Designing a minibinder against an Abyssibacter rhodanese domain-containing protein

The surface covered by the binder was a stretch of loops rich in alanine, glycine and proline, bordered by helices and several charged side chains. It belonged to a rhodanese domain-containing protein from Abyssibacter. Binding was never measured, and every structure and outcome described here was computed.

The target sequence was: MMATRRLRYWAALLAGLILCTACGSASDTPASVQQLGTQQAADAIARGVTTIDVRSEAEWAAGHVAGAQHVPVDAMSSTLPQLKLDPDAPVLLYCAAGGRASRAAETLRAAGFSRISVLKPGGFDTLRAAGVKTQQPGAGTPPN

The starting binder, 77 residues long, was: SEEVKRRIEILEMIIMILSEISEMNERMIKENPKDKELVKILKKEIKILDEIEDKLGKILGKLIEEYKKLKEQENHN

Two binder helices faced the target. On the first, Glu12, Ile15 and Met16 gathered around target Pro121, while Ser19 and Glu23 engaged target Lys120. On the second, Asp50 and Asp54 formed salt bridges with target Arg103 and Arg100 respectively, and Leu60 and Ile64 rested against target Thr126. Each new design was made from, and compared with, the best one so far, called the incumbent.

The first design, Ser19Gln+Glu53Lys, ranked far lower than the start. Ser19 had hydrogen-bonded to target Lys120, and Glu53, on the second helix, had grazed target Ala97 and Gly99. The mutant could not be placed reliably on the target. A longer side chain at 19 or a positive charge near the target's arginines might have been responsible.

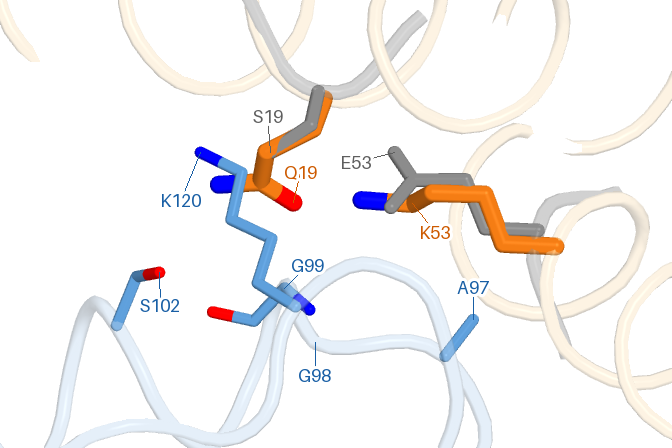
Ser19Gln+Glu53Lys is shown near target Ala97, Gly99 and Lys120, with old side chains in gray, new ones in orange and target residues in blue. Dashes in these pictures mark polar contacts in a single prediction; the text counts only contacts that most of the models share.

Gly57Ala+Gly61Val ranked far lower. Both second-helix glycines had lain just within reach of target Asp125 and Thr126, and no dependable complex emerged after their replacement. Added side chains may have prevented a close approach, although neither mutation was tried alone.

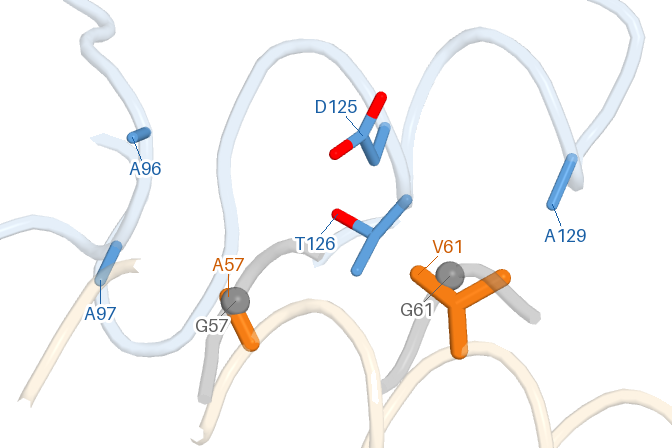
Gly57Ala+Gly61Val is shown with target Ala96, Ala97, Asp125, Thr126 and Ala129.

Leu60Pro+Glu65Ala fell far below the incumbent. Leu60 had touched target Thr126 and Glu65 target Ala129, but the mutant's position was uncertain. Proline lacks the backbone amide hydrogen that a helix needs, making it the likelier, though unproven, cause.

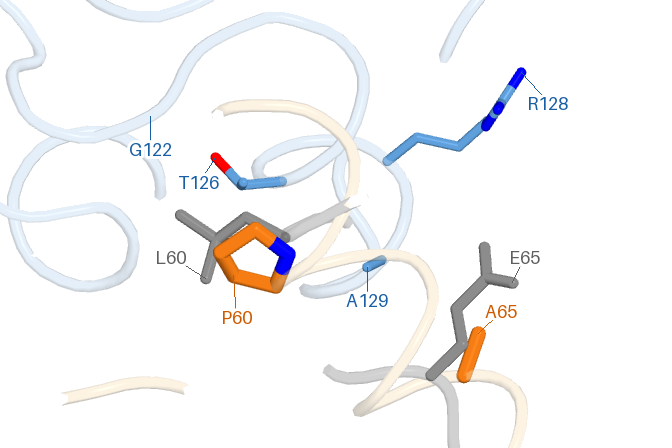
Leu60Pro+Glu65Ala is overlaid on the earlier pose, beside target Thr126 and Ala129.

With Met16Ala+Lys30Arg, the design ranked far lower. Met16 had lain against target Lys120 and Pro121, whereas Lys30, farther along the first helix, had no consistent partner. No convincing arrangement was predicted, perhaps because alanine was too short to cover that loop, although Arg30 could also have contributed.

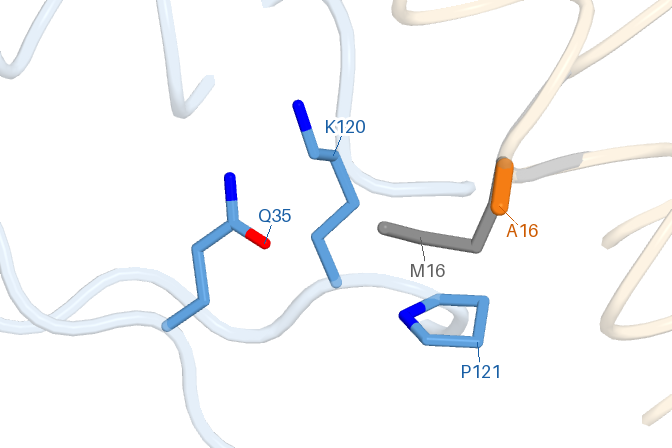
Met16Ala is overlaid on the earlier pose, beside target Gln35, Lys120 and Pro121.

Met24Glu+Ile64Tyr ranked higher and became the incumbent. Position 24, on the first helix, had no steady contact before or after. Ile64 had touched target Thr126 and Ala129, while the larger tyrosine spanned target Thr126 and Thr38. Meanwhile, Lys58 left target Asp125, and Lys68 lost its hydrogen bond to the backbone of target Ala129. The ring's reach plausibly helped, but an indirect effect of Glu24 could not be excluded.

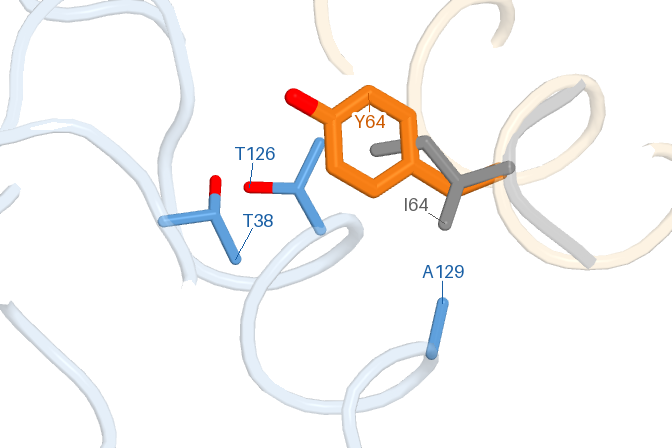
Ile64Tyr is shown with target Thr38, Thr126 and Ala129, the old binder overlaid on the new pose.

Tyr64Phe ranked about level, so tyrosine stayed. Phenylalanine also met target Thr38 and Thr126, suggesting that the ring did the packing and the hydroxyl added little.

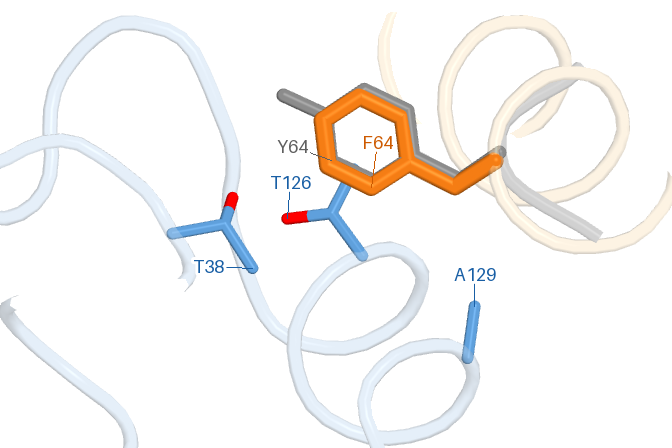
Tyr64Phe is shown with target Thr38, Thr126 and Ala129.

Glu53Asn ranked lower. In the incumbent, Glu53 accepted a hydrogen bond from the backbone of target Gly99, but the shorter, neutral asparagine leaned on target Ala97 instead. Hydrogen bonds from Ser19 to target Lys120 and from Ser22 to target Arg103 also disappeared. Glutamate's length and charge seemed to suit this loop.

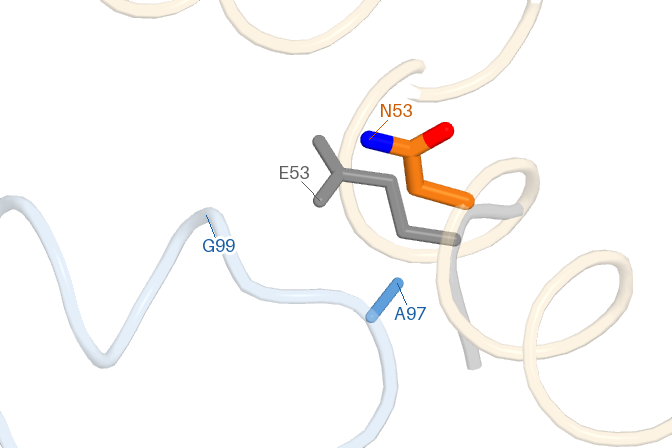
Glu53Asn is shown with target Ala97 and Gly99.

Glu23Leu+Glu26Met ranked higher, and both first-helix mutations were carried forward. Glu23 had made a hydrogen bond to target Ser102 and a salt bridge with target Lys120, whereas leucine settled against target Ser102 and Arg103. Methionine at 26 gave up a salt bridge with target Arg103 but still lay along it and reached target Glu106. Binder Glu20 took over the pairing with target Lys120. Exposed salt bridges compete with water, so covering the arginine's hydrocarbon stem may have been worth more.

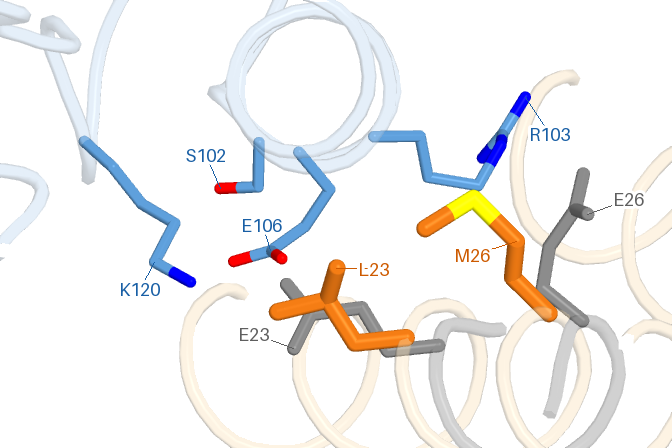
Glu23Leu+Glu26Met is shown with target Ser102, Arg103, Glu106 and Lys120.

Glu12Arg+Glu53Ala came out far lower. Arginine kept the contact with target Pro121, but alanine could not hydrogen-bond to target Gly99 and only brushed target Ala97. Ser22 lost its bond to target Arg103 and Asp50 its packing against target Arg100, although Lys58 returned to target Asp125. The asparagine result pointed toward position 53, without clearing the charge reversal at 12.

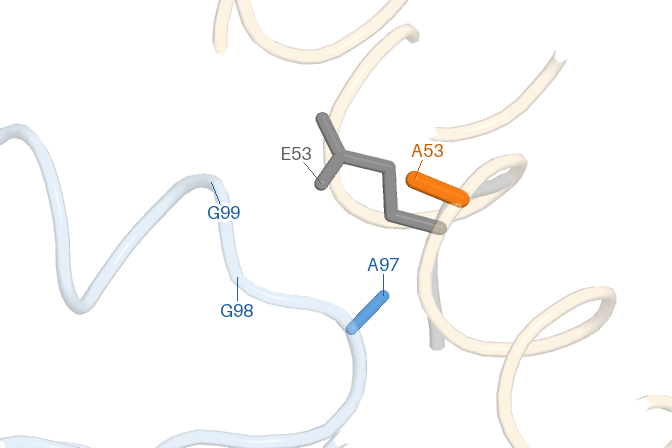
Glu53Ala is shown with target Ala97, Gly98 and Gly99.

Ile15Tyr ranked far lower. Isoleucine had fitted against target Ala97 and Pro121, and with tyrosine the binder found no reliable placement. The space between these loops was probably too tight for the ring.

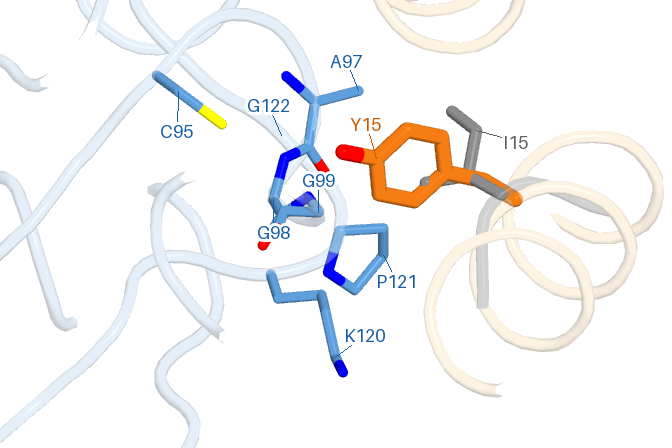
Ile15Tyr is overlaid on the earlier pose, near target Ala97 and Pro121.

Met16Lys left the ranking essentially unchanged and was not kept. Lysine retained methionine's contact with target Pro121 but not with target Lys120, and binder Arg27 gained a salt bridge with target Glu106. Lysine's long carbon chain may have substituted for methionine in a way that alanine could not.

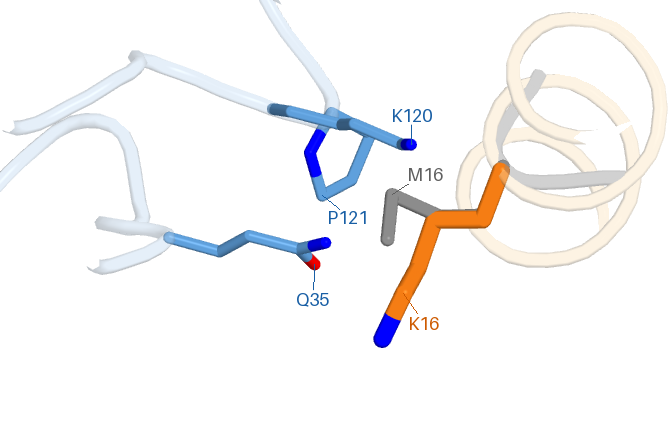
Met16Lys is shown with target Lys120 and Pro121, the old binder overlaid on the new pose.

The design carrying Ile15Phe+Ile46Val ranked far lower. Phenylalanine still touched target Ala97 and Pro121, and valine, on the second helix, made fuller contact with target Arg103 than Ile46 had. Met26 lost target Glu106. These contacts hardly explained so large a fall, though the tyrosine result cast suspicion on a ring at 15.

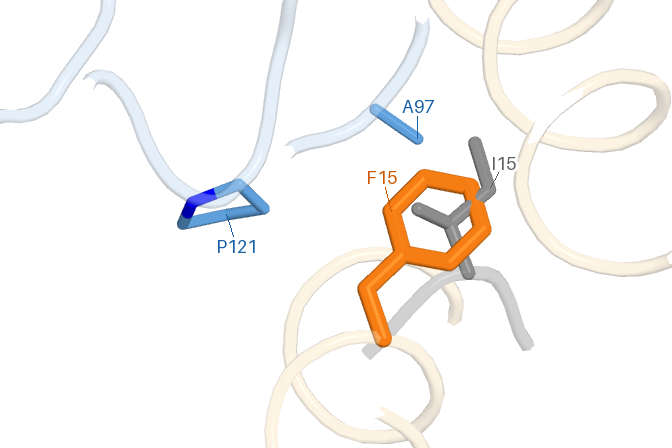
Ile15Phe is shown with target Ala97 and Pro121.

Ser19Ile ranked higher and gave a new incumbent. Isoleucine surrendered serine's hydrogen bond to target Lys120 but stayed against that residue and extended onto target Gly98 and Gly99. The salt bridge from Glu20 to target Lys120 also went. Glycines leave their backbone exposed, and a nonpolar side chain fitted against it apparently outweighed both polar losses.

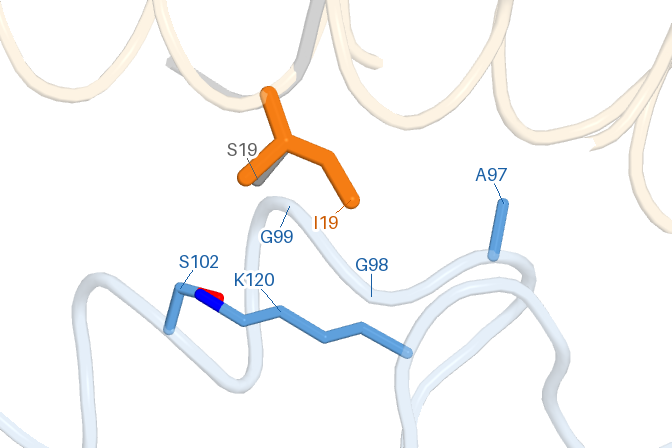
Ser19Ile is shown with target Gly98, Gly99 and Lys120.

Glu20Lys+Leu60Phe ranked about the same, and the incumbent stood. Position 20 went from grazing target Lys120 to having no regular partner. Phenylalanine kept target Thr126 and added target Pro121 and Gly122, while Tyr64 gained target Ala129 and Ala130. However, Asp54 left target Ala96 and Glu65 left target Ala129, so gains and losses may have cancelled.

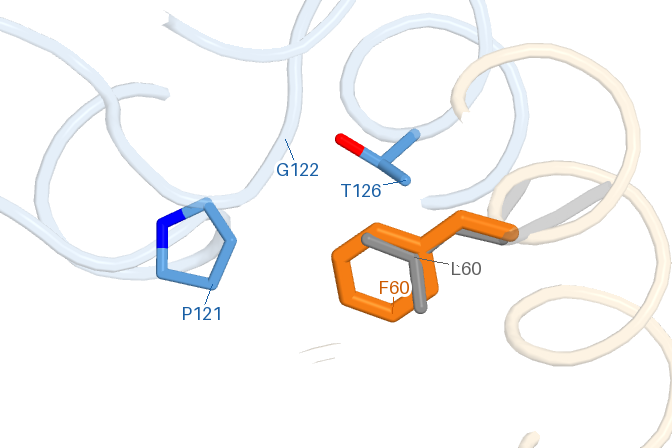
Leu60Phe is shown with target Pro121, Gly122 and Thr126, the old binder overlaid on the new pose.

Ile15Val+Asp50Ser roughly tied with the incumbent and was set aside. Valine, branched like isoleucine, preserved the contacts with target Ala97 and Pro121. Serine only skimmed target Arg100 and Arg103, losing aspartate's salt bridge to the latter. Ser22 and Leu23 lost their interactions with target Arg103, and Glu53 its hydrogen bond to target Gly99. The contacts did not explain why this cost so little, but the tie suggested that Glu53 offered more than that bond.

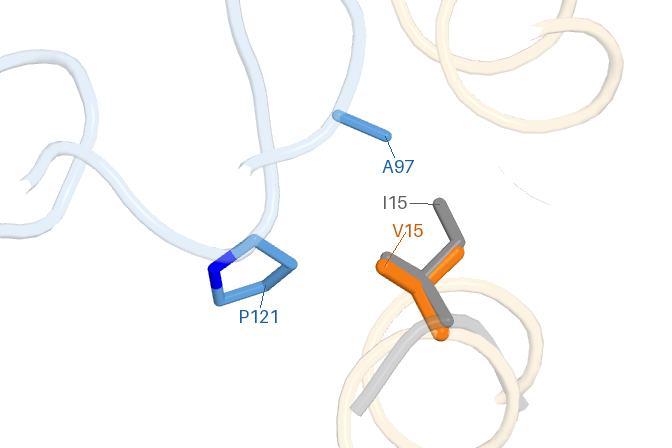
Ile15Val is shown with target Ala97 and Pro121.

Glu12Asp+Glu53Lys ranked far lower. Aspartate stayed against target Pro121, while lysine touched target Gly99 without glutamate's hydrogen bond. Ser22 and Leu23 again lost their hold on target Arg103. Because similar losses had just been tolerated and the mutation at 12 was conservative, the reversed charge at 53 seemed the likelier cause.

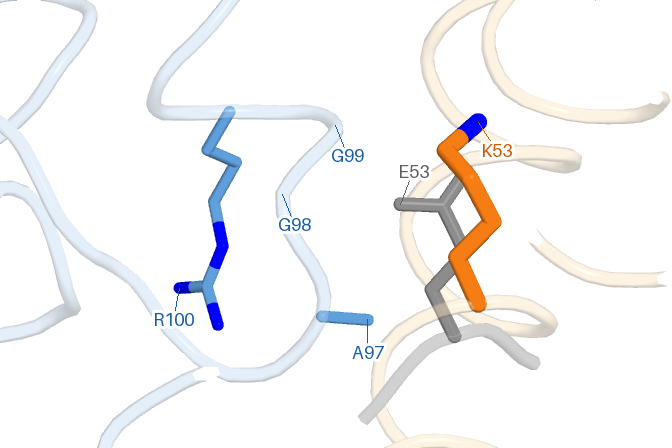
Glu53Lys is shown with target Ala97, Gly98, Gly99 and Arg100.

Met26Leu+Lys68Glu ranked neither clearly higher nor lower and was not adopted. Leucine lay against target Arg103 as methionine had, suggesting that either nonpolar side chain served. Position 68, late in the second helix, lost only a glancing contact with target Ala129.

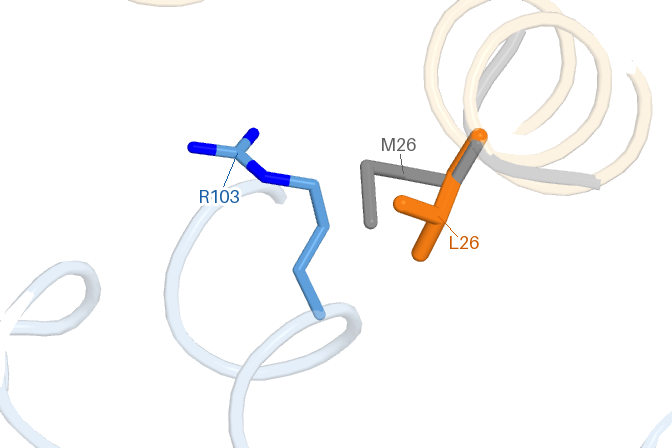
Met26Leu is shown with target Arg103, the old binder overlaid on the new pose.

Ile15Arg+Glu53Val ranked far lower. Ile15 had nestled against target Ala97 and Pro121, and Glu53 had bonded to target Gly99, but the mutant yielded no trustworthy complex. Either a bulky charge in a snug nonpolar site or the loss of the glutamate could have accounted for this.

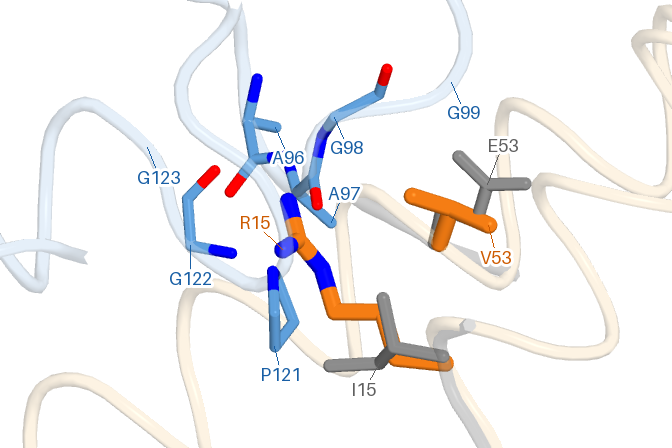
Ile15Arg+Glu53Val is overlaid on the earlier pose, near target Ala97, Gly99 and Pro121.

The best design overall carried Ser19Ile+Glu23Leu+Met24Glu+Glu26Met+Ile64Tyr. It ranked far higher than the start, and its interface was predicted with confidence.

Its sequence was: SEEVKRRIEILEMIIMILIEISLENMRMIKENPKDKELVKILKKEIKILDEIEDKLGKILGKLYEEYKKLKEQENHN

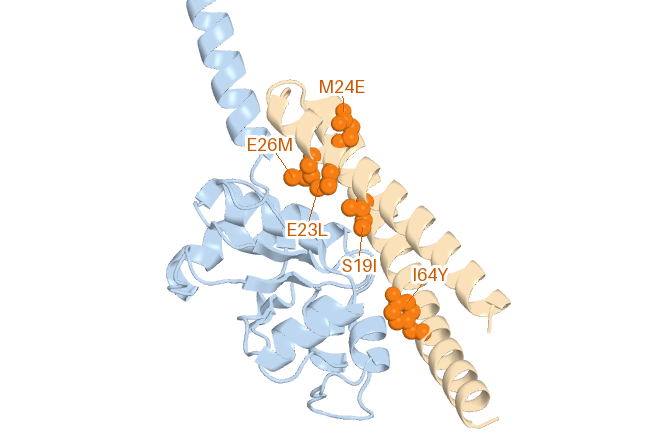
The whole final complex is shown with the target in pale blue, the binder in pale orange and side chains that differ from the start as orange spheres.

Against this target, the predictions favored a largely nonpolar face on the binder's first helix. That meant a compact branched residue at 15 against target Ala97 and Pro121, a long side chain at 16, isoleucine at 19 over target Gly98 and Gly99, and leucine at 23 with methionine or leucine at 26 along target Arg103. On the second helix they favored glutamate at 53 beside target Gly99, leucine or phenylalanine at 60, and an aromatic ring at 64 against target Thr38 and Thr126. They disfavored aromatic residues at 15 and every tested replacement of Glu53. On the weaker evidence of paired mutations, they also argued against arginine at 15, alanine at 16, proline at 60 and enlarging both Gly57 and Gly61.